Engineer: The surface this nanobody covers is a helical face and an adjoining strand on a type II toxin-antitoxin system RelE/ParE family toxin from Planctomycetota.

The target sequence is MAQLRWSLQAAQDLEDICEFLARNSPQFACVFAQRAMTIIESIPDQPRLGSIVPEYNRPELRERLLYNYRIIYRLHGETVQIVTITHGARLLASDLLSEDG

The starting nanobody is QVQLQESGGGLVQAGGSLRLSCAASGNISGILFMGWYRQAPGKEREFVAGIVGSGTSYADSVKGRFTISRDNAKNTVYLQMNSLKPEDTAVYYCAAKLIVESGRYWGQGTQVTVSS

In silico complex, binder last:
Amino acid sequence: MAQLRWSLQAAQDLEDICEFLARNSPQFACVFAQRAMTIIESIPDQPRLGSIVPEYNRPELRERLLYNYRIIYRLHGETVQIVTITHGARLLASDLLSEDG
Amino acid sequence: QVQLQESGGGLVQAGGSLRLSCAASGNISGILFMGWYRQAPGKEREFVAGIVGSGTSYADSVKGRFTISRDNAKNTVYLQMNSLKPEDTAVYYCAAKLIVESGRYWGQGTQVTVSS
Repeated sequence: MAQLRWSLQAAQDLEDICEFLARNSPQFACVFAQRAMTIIESIPDQPRLGSIVPEYNRPELRERLLYNYRIIYRLHGETVQIVTITHGARLLASDLLSEDG
Repeated sequence: QVQLQESGGGLVQAGGSLRLSCAASGNISGILFMGWYRQAPGKEREFVAGIVGSGTSYADSVKGRFTISRDNAKNTVYLQMNSLKPEDTAVYYCAAKLIVESGRYWGQGTQVTVSS
């Protein structure tokens, strides 16, 4: 089973999304957080289940979908790193693939 | 309300080790994040290490030297700090973030001083 790591960006992204959602619906923010964590905690068991991120087309860069958000993660040896959680229409910055935390 | 109680700071020689603890109490079921920040004199508070669920995150400056862990039965997170350097001297703050509340809960801080 692979180790689960969070980039600083991904941790901040999850917090920001939850705060945004909670302003309109605290109930939905909790539902979102719970479902996001269920997906993320499952990734180490089946790391290649997520689709290859089409913007980069690299087999180690994968995504899972939750509502209108993309949970983007990178496979590196025995580590799954959550890279970012971003809205589906957003372009990925080129520096997201650099090694952070 | 979440209360954070820190312990384990102190004075240590360079190359030494120290273990910080942070016990959380109160309404802790909605905690999304727990972790550690530090602030050296004249510098901005900076992230050190954190836990989200079973996953961890580390600042580059401490990766390989510090290890964060959690004891869920005690609602306590630990920061094992090895190979300490004078540059690690700072006040270390425990932090927690809830899913639905803006902002972070902070401990009072514990001083870590690494002498050369």

How do they meet?

Analyst: All structures and binding outcomes here are computed, with no affinity measurements behind them. The binder's CDR2 runs along target strand residues L4, R5 and W6. CDR1 rests on target L14 and E15, while CDR3 covers a nonpolar helical patch and forms salt bridges with E15 and E19.

Engineer: With the starting design as the current lead, what do the binder replacements S57A and I99F do together?

Analyst: Predicted binding is greatly reduced. A57 still lies against target W6 but loses serine's hydrogen bond to its backbone. In CDR3, I99 nestles among target C18, A29, C30 and A33, whereas F99 keeps only A33. Either replacement could be responsible.

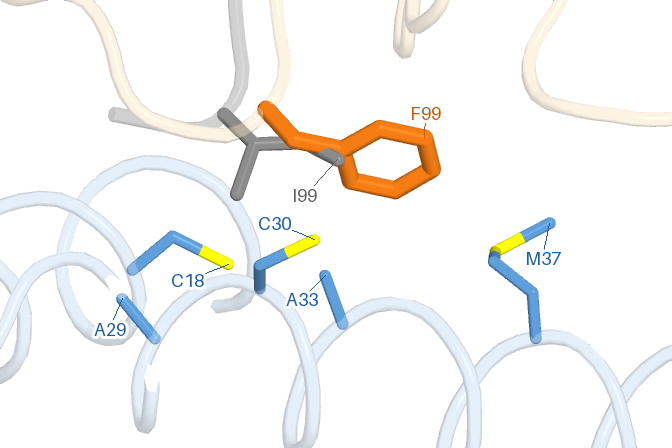
I99F is shown near target C18, A29, C30 and A33, with the old side chain gray, the new one orange and target residues blue. Here and below, any dashes link polar atoms that lie close in one sampled model; only those that persist from model to model count as bonds in the text.

Engineer: What about K97R in CDR3?

Analyst: It comes out far behind in the prediction. K97 lies against target E15 and E19, forming a salt bridge with E19. Arginine keeps the charge, so its bulkier tip may be the problem, but the variant has no reliable modelled placement to confirm that.

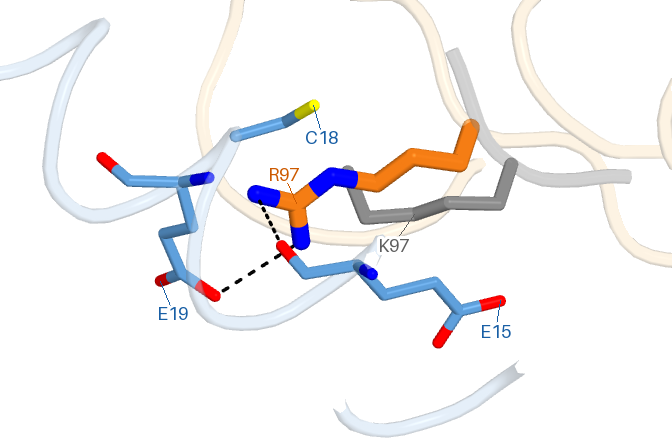
K97R is shown beside target E15, C18 and E19.

Engineer: And S57A with V100S?

Analyst: That pair is predicted to bind much worse. The hydrogen bond from position 57 disappears again, and S100 only grazes target A22 and P26, where valine sits snugly. Binder S102 gains a hydrogen bond to target E19, apparently without compensating. Neither replacement can be singled out.

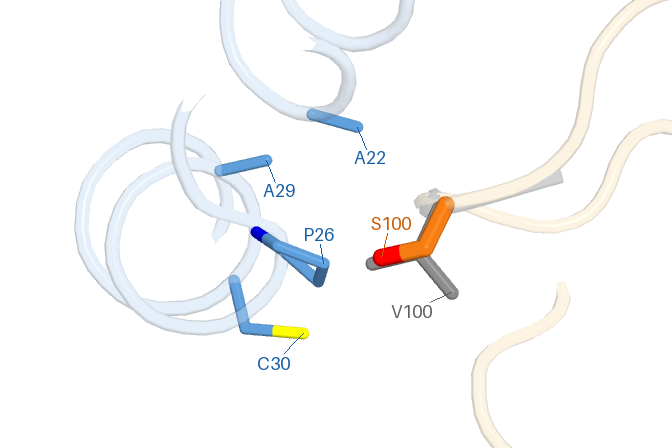
V100S is shown near target A22 and P26.

Engineer: How does L32F with S102P fare?

Analyst: It is predicted to diminish binding sharply. L32 in CDR1 contacts target L14 and E15, while S102 in CDR3 just brushes E19. The variant cannot be placed with confidence, so crowding by the ring and loop strain from proline are only possibilities.

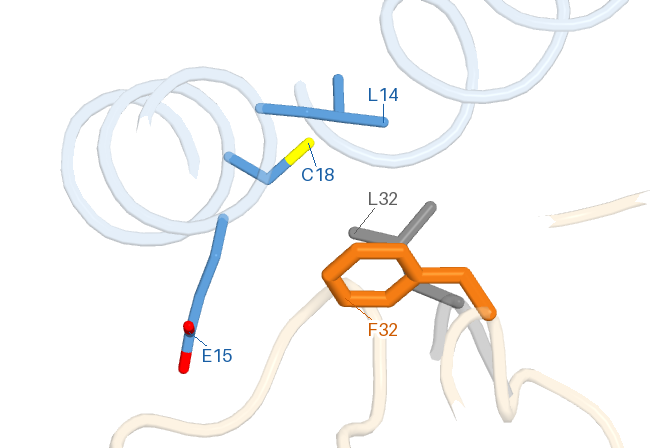
L32F is shown with target L14, E15 and C18.

Engineer: What happens with Y58E in CDR2?

Analyst: Predicted binding is improved, and this variant becomes the current lead. Tyrosine leans against target R5, whereas glutamate forms a salt bridge with it. A complementary charge seems to suit that arginine better than an aromatic ring.

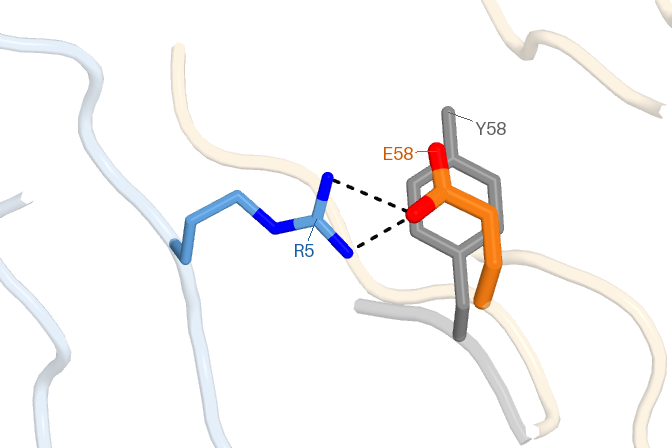
Y58E is shown beside target R5.

Engineer: Keeping E58, what do L32A and S54A do?

Analyst: Together they fall far behind in the prediction. Alanine removes most of the side chain touching target L14 and E15, and at CDR2 position 54 it removes the hydroxyl that bonds to target E41. Either loss could matter, and no dependable structure distinguishes them.

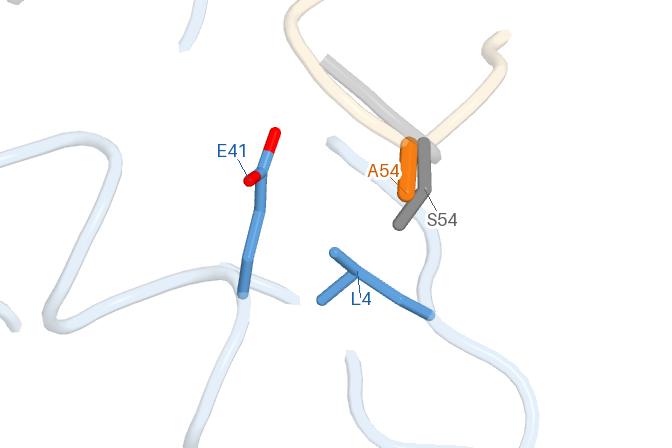
S54A is shown near target L4 and E41.

Engineer: What about I99F alone?

Analyst: It is predicted to bind much worse than the current lead. Again, contacts with target C18, A29 and C30 vanish, leaving A33. This replacement is damaging without S57A, probably because a flat ring fits the patch less well than branched isoleucine.

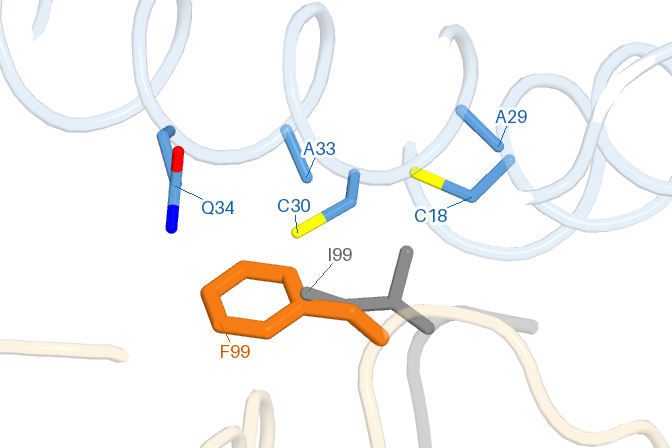
I99F is shown among target C18, A29, C30, A33 and Q34.

Engineer: And I99P?

Analyst: Predicted binding drops steeply. Proline retains target C18, C30 and A33 but misses A29, and binder V100 loses touch with target A22. Its shorter reach and constrained backbone may disturb how the loop sits.

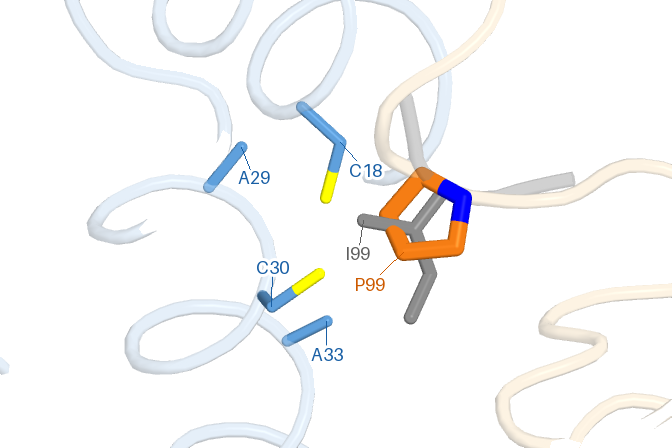
I99P is shown with target C18, A29, C30 and A33.

Engineer: What does G55L do in CDR2?

Analyst: It comes out far behind in the prediction. G55 makes only glancing contact with target L4, W6 and E41. There may be no room for a side chain, though the leucine variant lacks a trustworthy bound arrangement to show it.

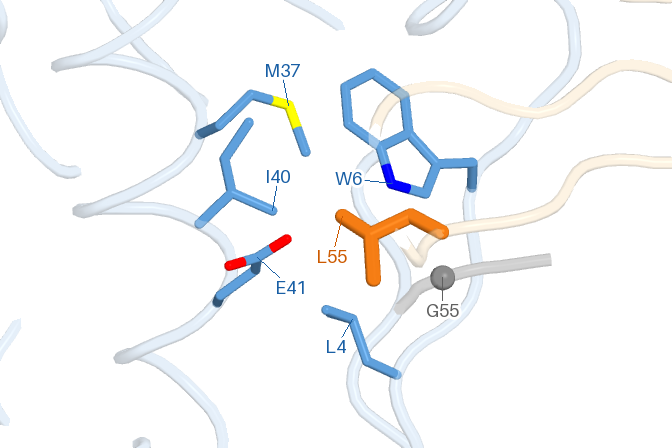
G55L is shown near target L4, W6 and E41.

Engineer: How about S54R?

Analyst: Predicted binding is essentially unchanged, so the current lead keeps serine. S54 hydrogen-bonds to target E41 through both backbone and side chain. Arginine keeps the backbone bond, lies against E41, bonds to its backbone and forms a salt bridge with it. The contacts do not explain why this brings no gain.

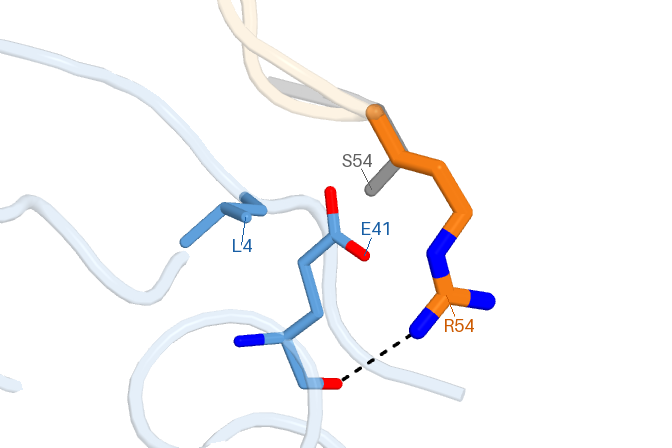
S54R is shown beside target L4 and E41.

Engineer: What comes of F33M with V100I?

Analyst: The pair is predicted to boost binding, and both join E58 in the current lead. In CDR1, F33 hardly reaches target E15, while flexible M33 settles against A11, L14 and E15. I100 covers target A22 and P26 as valine does. Meanwhile, binder L32 loses E15, and binder S57 loses its hydrogen bond to W6. Methionine's packing is a plausible source of the gain, but its effect is not isolated.

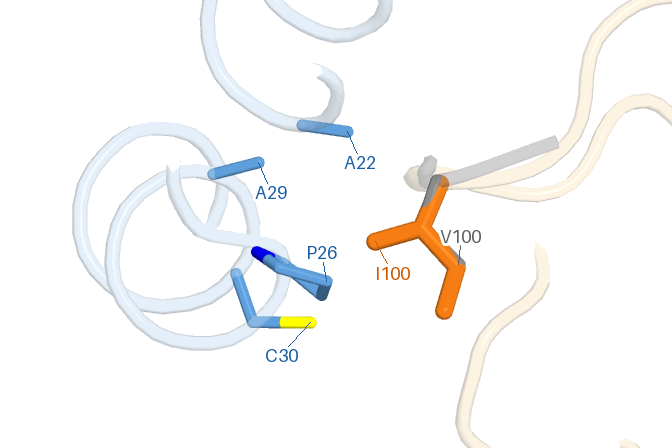
V100I is shown near target A22 and P26.

Engineer: On that background, what about V52I in CDR2?

Analyst: It comes out ahead in the prediction and is carried forward. V52 touches target W6 and M37. Isoleucine keeps both, reaches A11, and restores a backbone hydrogen bond to W6 seen in the starting design. Its extra carbon probably fills a small nonpolar gap.

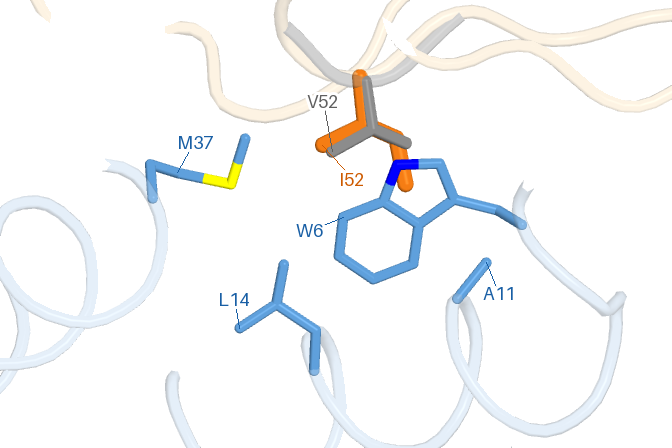
V52I is shown among target W6, A11, L14 and M37.

Engineer: What does I100A do?

Analyst: Predicted binding stays about the same, and I100 remains. Alanine gives up target A22 but still touches P26, suggesting that the A22 contact contributes little here.

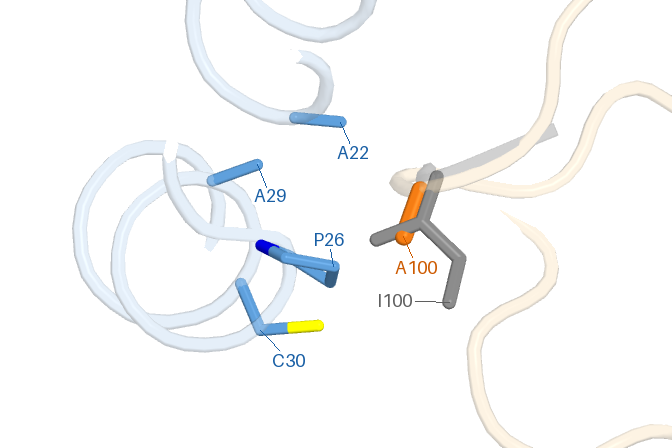
I100A is shown beside target A22 and P26.

Engineer: And I100S?

Analyst: It is about level in the prediction, so the current lead stands. Serine also keeps target P26 and loses A22. This tolerance casts suspicion on S57A in the earlier pairing with V100S, although the backgrounds differ and the current lead arose despite losing the S57 hydrogen bond.

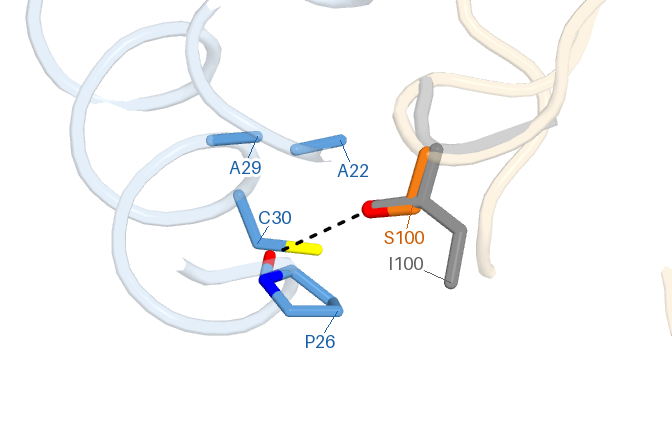
I100S is shown with target A22 and P26.

Engineer: How does G55A fare?

Analyst: It is predicted to diminish binding greatly. Where glycine skims the surface, alanine presses on target L4, R5 and W6. Target L14 gains contact with binder I52 but loses M33, and binder T56 loses its backbone hydrogen bond with target L4. Even a methyl group appears to disturb the strand pairing.

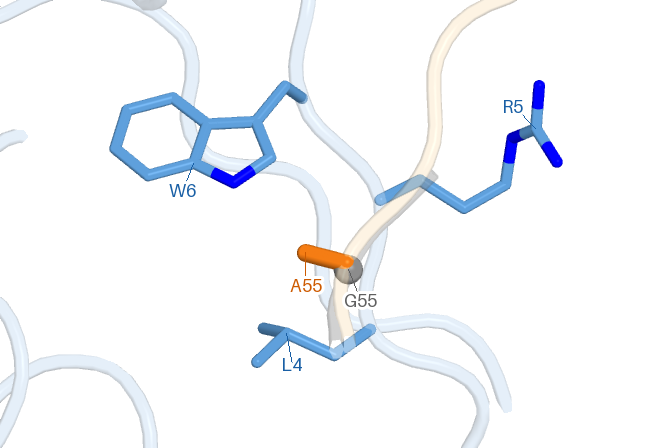
G55A is shown beside target L4, R5 and W6.

Engineer: What about G55Y?

Analyst: That variant is predicted to bind far worse. It has no reliable placement, so its contacts are unknown. A large ring presumably cannot fit where glycine passes target L4, W6 and E41, consistent with the alanine and leucine results.

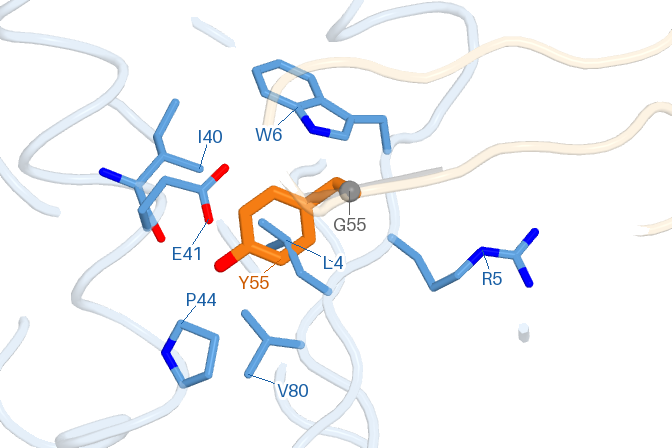
G55Y is laid onto the earlier design's pose, near target L4, R5, W6 and E41.

Engineer: Which design is best overall?

Analyst: The one carrying F33M, V52I, Y58E and V100I. It is predicted to bind far better than the start, with a confidently modelled interface.

Its sequence is QVQLQESGGGLVQAGGSLRLSCAASGNISGILMMGWYRQAPGKEREFVAGIIGSGTSEADSVKGRFTISRDNAKNTVYLQMNSLKPEDTAVYYCAAKLIIESGRYWGQGTQVTVSS

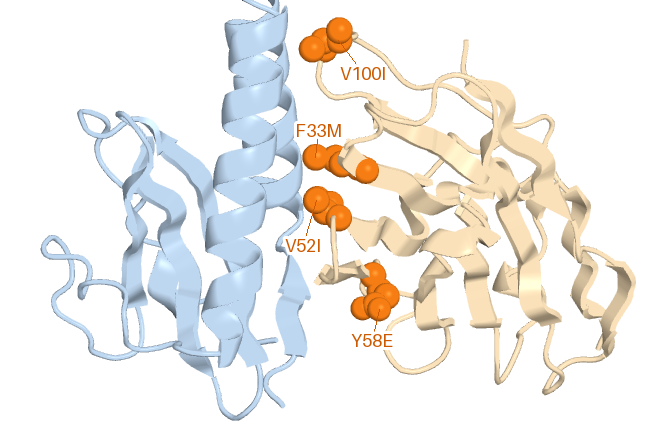
The final complex is shown with the target pale blue, the binder pale orange and side chains that differ from the start as orange spheres.

Engineer: What does this target want from a binder?

Analyst: Along the strand, the predictions favor a close-fitting CDR2, with glycine at 55 and the T56 backbone paired with target L4 and W6. They favor glutamate at 58 opposite target R5, and isoleucine at 52 against W6, A11 and M37. Serine or arginine at 54 can bond to target E41.

On the helices, they favor nonpolar binder side chains: L32 and M33 around target L14, and especially I99 in the patch formed by C18, A29, C30 and A33. Binder K97 and R104 supply positive charges for target E19 and E15, respectively. Position 100 accepts isoleucine, alanine or serine in the final background.

The predictions argue against a side chain at 55, phenylalanine or proline at 99, and arginine at 97. Replacing L32 or S57 calls for caution, though that evidence comes only from paired replacements. Added contacts alone do not ensure better predicted binding, particularly when they come at the cost of backbone pairing.